# Design review: a nanobody against UPF0250 protein NE1487

The starting design was a 125-residue nanobody (VHH) that sat across helices, strands and nearby loops of the bacterial UPF0250 protein NE1487. All structures and binding outcomes here were computed, not measured.

Target sequence: MTEESLIEYPCDFPIKIMGKSQQGFTQSVLSIVKTYAPDFDDTTLEVRSSRNGAYLSLTCTIQATSRTQLDSLYQALHDHPMVTMLL

Starting design: EVQLVESGGGVVQPGGSLRLSCAASGFTLSDNHMYWYRQAAGIERELIASILFVGITNYVDSVKGRFTISRDNSENTMYLQMNSLRAEDTGLYYCAKNRNPTDPPGPDVSDIDYWGQGTLVTVSS

Here is the predicted structure of the unmutated complex.
């Protein structure tokens, strides 16, 4: 098995990013997303909050262009201290 | 044709360990985001861990440091190593995936497309 991805690029690719509802969380995530997907349109960002407002769930649908792009984006999001879970 | 079969549950004392397996068929496990959920009595299923198709793993706070998700792509099987088990870990454990391999789960459990039948973990003295 020499190829791990069967994704046909380019494609629309939703990523869900969860973290505590705190100042700068959304902007930090958007900054990371735009670093790896500069064409990401902020107006398409989906935001849900938890019942008590303590957590945010952000869904960014990017145009994925390669496995390398996705690996890098996921790692950068995972490394960010405000991000608690990637789905 | 997509099937998920959990195994490895059992009865264990607090502080003990179990390793759960999720045998997958009908799809290539490593092309998919894969999830572990658990369900305690009287509670809806809750996400506890994920392994993204790229290999990144995530855990909810209640299991972080105690549980480890992994996969063996040659066996098309995902694992959950559970250490330092507590009474509150008792429940039915499920592996899960969406029909689209890389779609994230929706806001509730009814949005998950495929579930195994579950394997029971009981932590009691």
């Amino acid at each position: 098995m020499t190829e791990e991805s069967l994704i046909e690029y380019p494609c629309d690719f939703p990523i869900k990013i969860m973290g505590k509802s705190q100042q700068g969380f959304t902007q930090s995530v958007l900054s990371i997303v735009k670093t790896y997907a500069p064409d990401f349109d902020d107006t398409t960002l989906e935001v849900r909050s938890s019942r008590n407002g303590a957590y945010l769930s952000l869904t960014c649908t990017i145009q994925a262009t390669s496995r390398t792009q996705l690996d890098s984006l996921y790692q950068a999001l995972h490394d960010h201290p405000m991000v608690t879970m990637l789905l | 044709e997509v099937q998920l079969v959990e195994s490895g549950g059992g009865v264990v004392q607090p502080g003990g360990s179990l390793r759960l397996s999720c045998a997958a068929s009908g799809f290539t496990l490593s092309d998919n985001h894969m999830y572990w959920y658990r369900q305690a009595a009287g509670i809806e299923r809750e996400l506890i861990a994920s392994i993204l198709f790229v290999g990144i793993t995530n855990y909810v706070d209640s299991v972080k440091g105690r549980f480890t998700i992994s996969r063996d792509n040659s066996e098309n099987t995902m694992y959950l190593q559970m250490n330092s088990l507590r009474a509150e870990d008792t429940g039915l454990y499920y592996c899960a995936k969406n029909r689209n391999p890389t779609d994230p789960p929706g806001p509730d459990v009814s949005d998950i497309d495929y579930w195994g039948q579950g394997t029971l973990v009981t932590v009691s003295s």

Numbering is sequential along each chain and follows no antibody scheme.

The binder's CDR2 supplied much of the interface. Its F53 lay against target I7, F13 and R67, while its L52, V54 and I56 gathered around target Y74. Its S50 and N58 hydrogen-bonded to the backbone of target L86. From CDR1, D31 touched target L6, H33 hydrogen-bonded to target Y74, and Y35 joined framework L47 against target L87. CDR3 reached across target F13, P14, K16, R48 and L87.

Each step mutated the working design, meaning the best design up to that point.

## Step 1: N58Q

After N58Q, the binder was predicted to hold the target more loosely than the starting design did. Glutamine made the same contacts as asparagine at this CDR2 position, touching target M85 and L86 and hydrogen-bonding to the L86 backbone. Its extra methylene found no new partner and may have made that bond harder to arrange. N58 stayed.

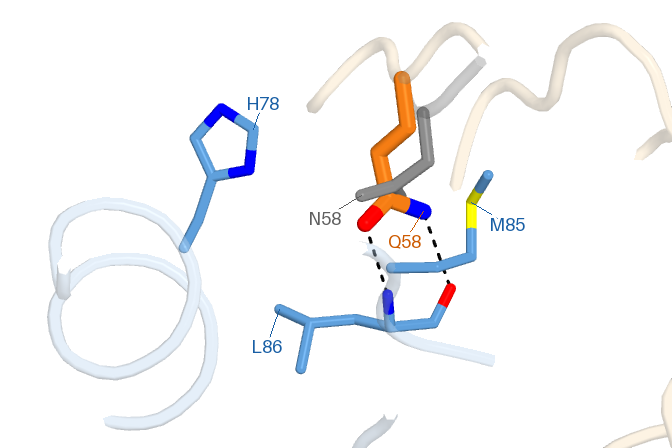
N58Q, with the old side chain in gray, the new one in orange, and target H78, M85 and L86 in blue. Each close-up shows one of several predicted models, with close polar atoms joined by dashes; the text counts only contacts that most of the models share.

## Step 2: V54E

Modelling of V54E gave severely impaired binding. Valine in CDR2 had rested against target Y74. Glutamate kept that contact but brought its negative charge close to target D71, so repulsion between the two carboxylates was the likely cost. The mutation was dropped.

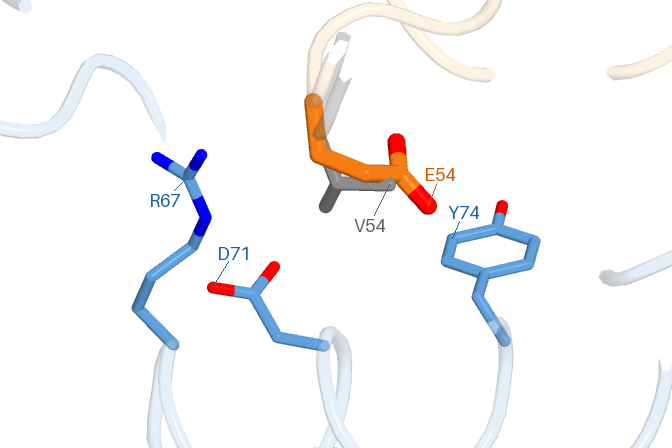
V54E beside target R67, D71 and Y74.

## Step 3: H33R

H33R made a worse binder in the prediction. Like histidine, arginine hydrogen-bonded from CDR1 to target Y74, and it also reached target F13 and L87 and bonded to the P14 backbone. Binder F53, P101 and P105 gained contacts too, but binder P104 came away from target P14, K16 and L87. The long side chain may have displaced that part of CDR3, costing more than it added. H33 was kept.

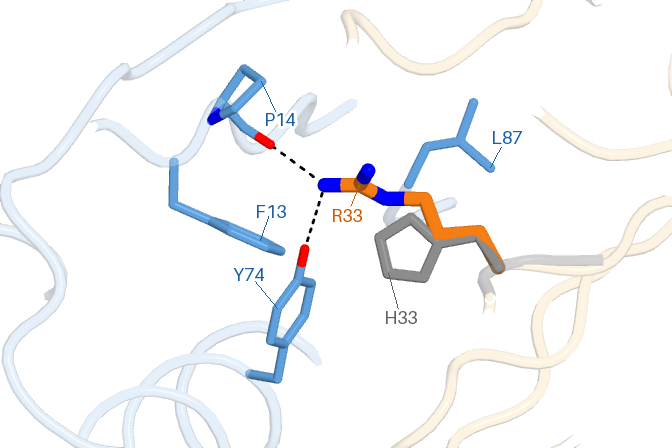
H33R among target F13, P14, Y74 and L87.

## Step 4: I56K

With the working design as the baseline, I56K sharply lowered predicted affinity. This CDR2 isoleucine had lain against target Y74 and H78. Lysine kept H78 and hydrogen-bonded to target Q75, but left Y74. An added polar bond was apparently a poor exchange for nonpolar contact with the tyrosine ring, and I56 stayed.

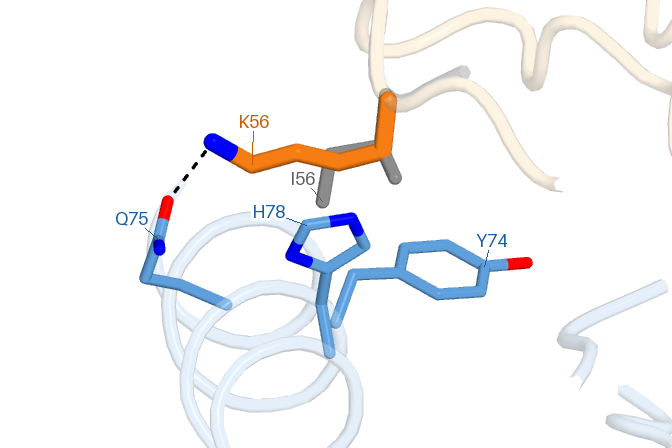
I56K alongside target Y74, Q75 and H78.

## Step 5: F53Y

The computed result for F53Y was much weaker binding. Phenylalanine in CDR2 had touched target I7, F13 and R67, whereas tyrosine retained only R67. The two differ by a hydroxyl, which suggested that this largely nonpolar site tolerated a polar tip poorly. The starting design remained the working design.

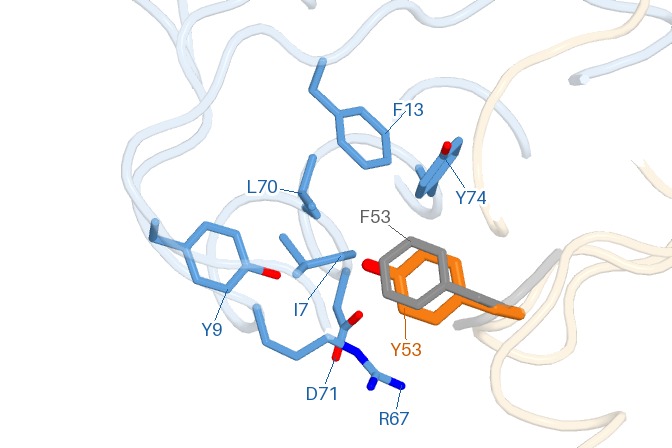
F53Y with target I7, F13, R67 and neighboring residues.

## Step 6: N58M

After N58M, the binder was expected to grip the target more tightly than the working design did. Methionine gave up asparagine's hydrogen bond to the target L86 backbone, kept contact with M85 and L86, and extended to target H78, V83 and T84. A flexible, nonpolar chain spreading between helix and strand seemed to be worth more than the lost bond. N58M was carried forward.

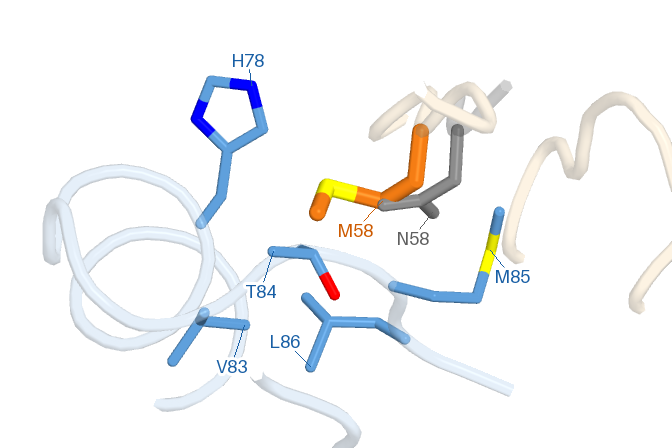
N58M with target H78, V83, T84, M85 and L86.

## Step 7: M58F

M58F produced a far worse binder in the model. Phenylalanine touched the same target residues as methionine, H78 and V83 through L86, so the contacts did not explain the drop. Possibly a rigid ring could not follow the surface as an unbranched chain could. M58 stayed.

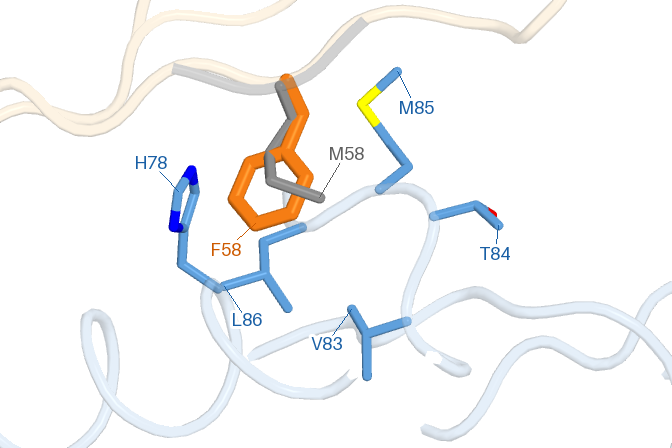
M58F against target H78 and V83 through L86.

## Step 8: F53Y

Against the working design that now carried N58M, F53Y greatly reduced predicted affinity. Here both rings contacted target I7, F13, R67 and L70, so the contacts lost in step 5 could not be the general explanation. A penalty for placing a hydroxyl in nonpolar surroundings would fit both steps. F53 was retained.

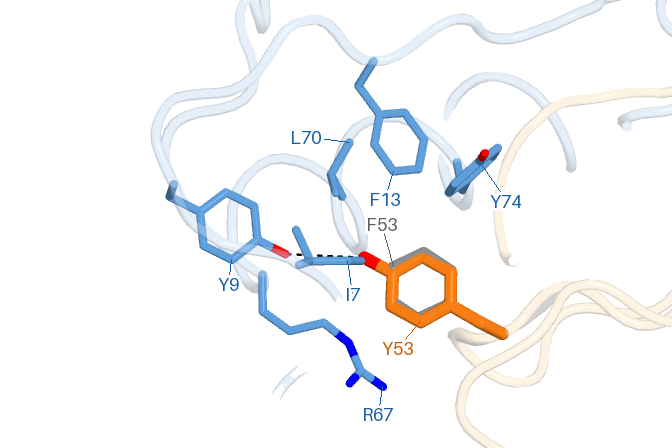
F53Y among target I7, Y9, F13, R67, L70 and Y74.

## Step 9: L52V

Weaker binding was computed for L52V. Leucine in CDR2 had bridged target Y74 on the helix and target L86 and L87 on the last strand. Valine, shorter by a carbon, reached only Y74. Nonpolar character seemed insufficient without the length to span both surfaces, and L52 stayed.

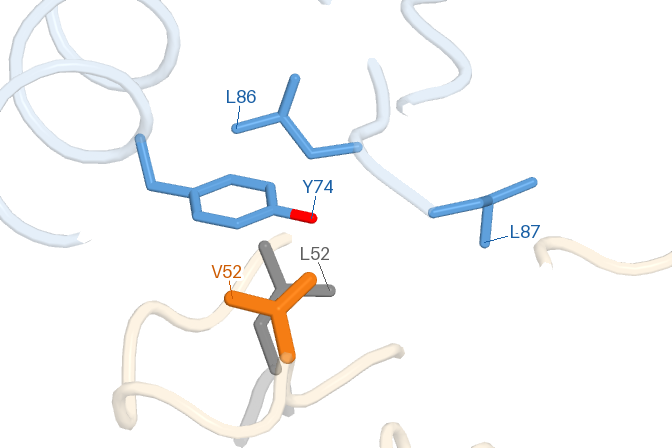
L52V with target Y74, L86 and L87.

## Step 10: T102G

T102G came out of the calculation with much weaker binding. This CDR3 threonine had sat against target F13, while glycine only grazed F13 and P14. Removing the side chain took away surface that had met the aromatic ring and may also have loosened the loop. The mutation was set aside.

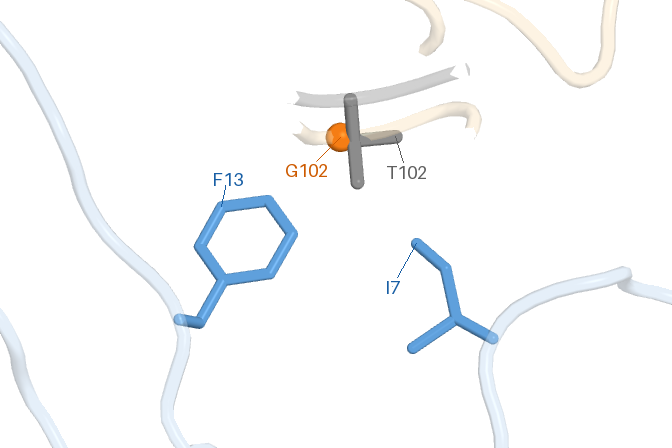
T102G near target I7 and F13.

## Step 11: S50F

After S50F, the binder's predicted hold on the target was far looser. Serine in CDR2 had hydrogen-bonded to the backbone of target L86. The mutant could not be placed reliably on the target, so its contacts were unknown. Phenylalanine cannot make that side-chain bond and was plausibly too bulky so close to the strand. S50 was kept.

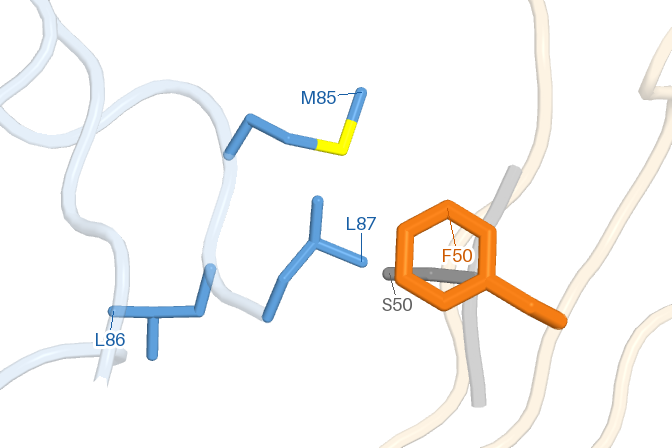
S50F with target M85, L86 and L87.

## Step 12: P107G

The model returned improved binding for P107G. In the working design this CDR3 proline only brushed target K16, and glycine made similarly faint contact with K16 and R48. The larger changes lay nearby: binder V109 settled against target M18 and L87, while binder P105 lost its backbone hydrogen bond to target K16. Removing proline's ring probably let the loop adjust and bring V109 onto a nonpolar patch. P107G joined N58M in the working design.

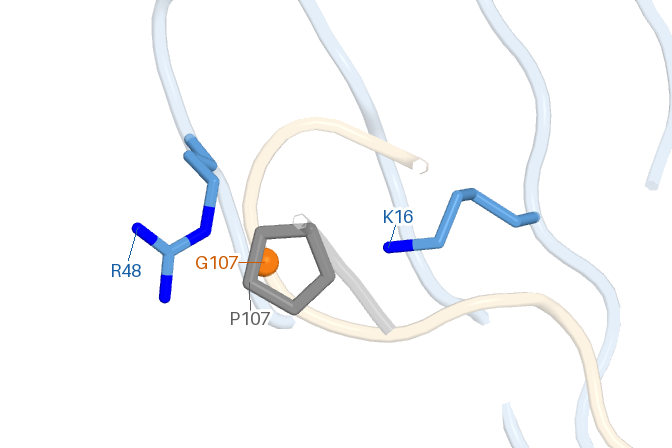
P107G near target K16 and R48.

## Step 13: T102S

T102S gave a much poorer predicted binder. Serine still touched target F13, but the surrounding interface shifted. Binder V54 gained target D71 and binder P101 gained target I7, while binder P104 lost target K16 and binder V109 left target M18 and L87. Together with T102G, this suggested that threonine's branched side chain helped seat CDR3. T102 stayed.

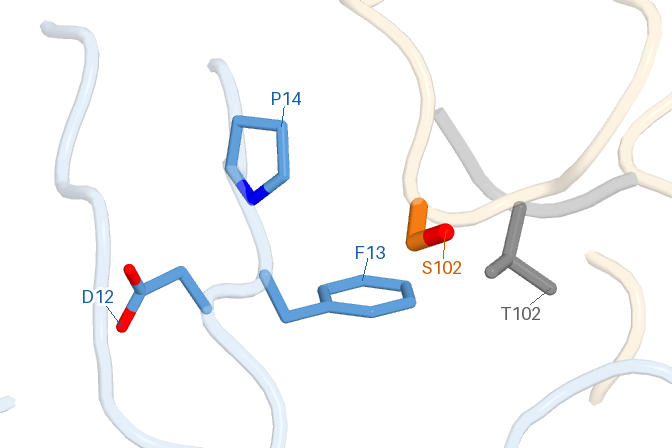
T102S, with the old binder laid onto the new pose, beside target D12, F13 and P14.

## Step 14: F53K

Relative to the working design, F53K lowered modelled affinity steeply. Phenylalanine had nestled among target I7, F13, R67 and L70, and no dependable binding arrangement emerged for the lysine variant. A positive charge would probably be unwelcome among nonpolar side chains and next to target R67, in keeping with both tyrosine results. F53 remained.

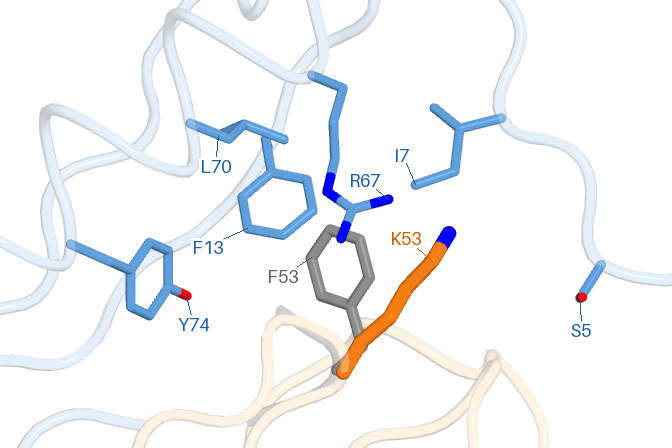
F53K with target S5, I7, F13, R67, L70 and Y74.

## Step 15: I56N

For I56N, the computation gave weaker binding. Isoleucine now contacted target Y74, Q75 and H78. Asparagine kept H78 and hydrogen-bonded to Q75, and the backbone of binder T57 gained a bond to target H78. As with lysine, however, contact with target Y74 disappeared, and the new polar bonds apparently did not make up for it. I56 was kept.

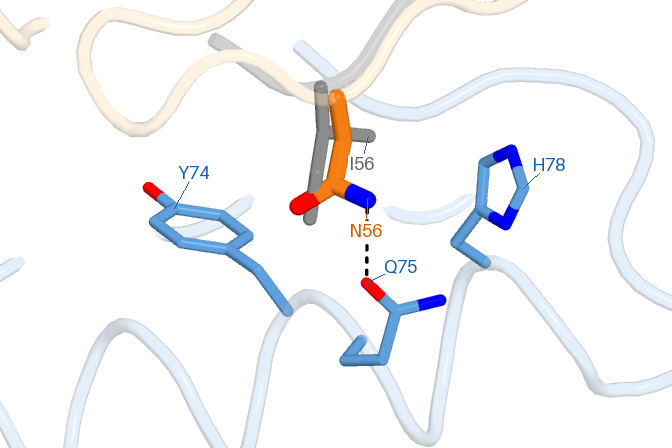
I56N alongside target Y74, Q75 and H78.

## Step 16: M58Q

After M58Q, the binder was predicted to hold on far more loosely. Glutamine restored the hydrogen bond from position 58 to the target L86 backbone but gave up target H78, V83 and T84. Binder S50 lost its own bond to that backbone, and binder V109 left target M18 and L87, although binder P105 regained its bond to target K16. Methionine's broad contact again appeared more valuable than an amide's hydrogen bond, and M58 stayed.

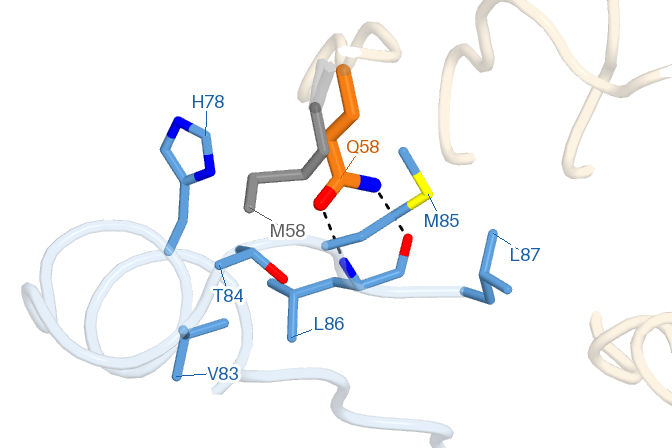
M58Q with target H78 and V83 through L87.

## Step 17: D103Y

Modelling showed impaired binding for D103Y. Aspartate in CDR3 had scarcely reached target P14, and tyrosine made fuller contact with it. Binder P105 recovered its backbone bond to target K16, but binder V109 lost target M18 and L87. This reversed the exchange seen with P107G, so the ring may have drawn the loop back toward its earlier arrangement. The mutation was not kept.

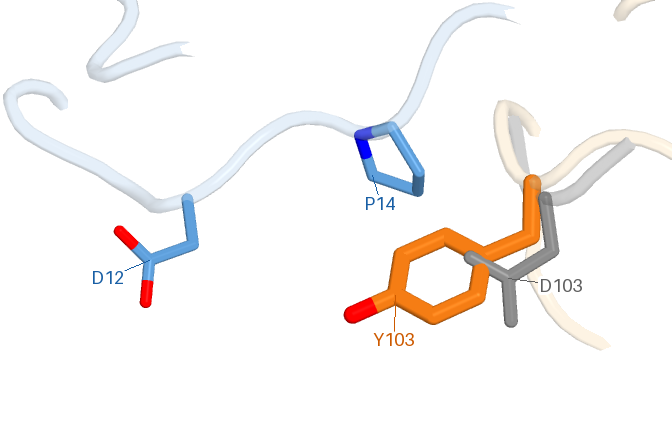
D103Y beside target D12 and P14.

## The final design: N58M+P107G

The best design overall was N58M+P107G. It was predicted to bind far better than the starting design, and its interface was modelled with confidence.

Final sequence: EVQLVESGGGVVQPGGSLRLSCAASGFTLSDNHMYWYRQAAGIERELIASILFVGITMYVDSVKGRFTISRDNSENTMYLQMNSLRAEDTGLYYCAKNRNPTDPPGGDVSDIDYWGQGTLVTVSS

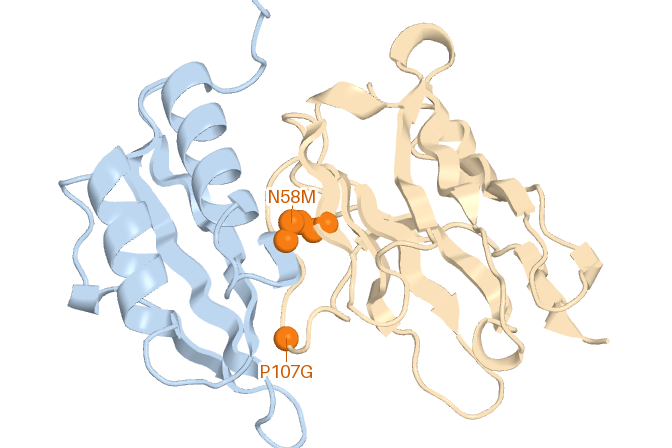
The whole final complex, with the target in pale blue, the binder in pale orange and the N58M+P107G changes as orange spheres.

## What this target wants from a binder

The predictions favored a closely fitted, mostly nonpolar CDR2. Binder position 53 did best with phenylalanine against target I7, F13, R67 and L70. Position 52 needed leucine's reach from target Y74 to L86 and L87, and positions 54 and 56 favored aliphatic side chains against target Y74. At position 58, flexible methionine covered target H78 and V83 through L86, outperforming both amides and phenylalanine. The favored polar contacts came from binder S50 to the target L86 backbone and from binder H33 to target Y74, though each was compared with only one, larger, replacement.

In CDR3, the predictions favored threonine at 102 against target F13 and glycine at 107. That loop kept binder P104 on target P14, K16 and L87 and placed binder V109 on target M18 and L87. Those two binder residues were never mutated, nor were binder D31, Y35, L47 and P105, so their roles rested on modelled contacts alone.

The predictions argued against a negative charge near target D71, a hydroxyl or charge at binder position 53, an aromatic ring at 50 or 58, and smaller side chains at 52 or 102. They also disfavored mutations that gained a hydrogen bond or local contact while pulling binder position 56 off target Y74, or lifting binder P104 or V109 from the target's strands.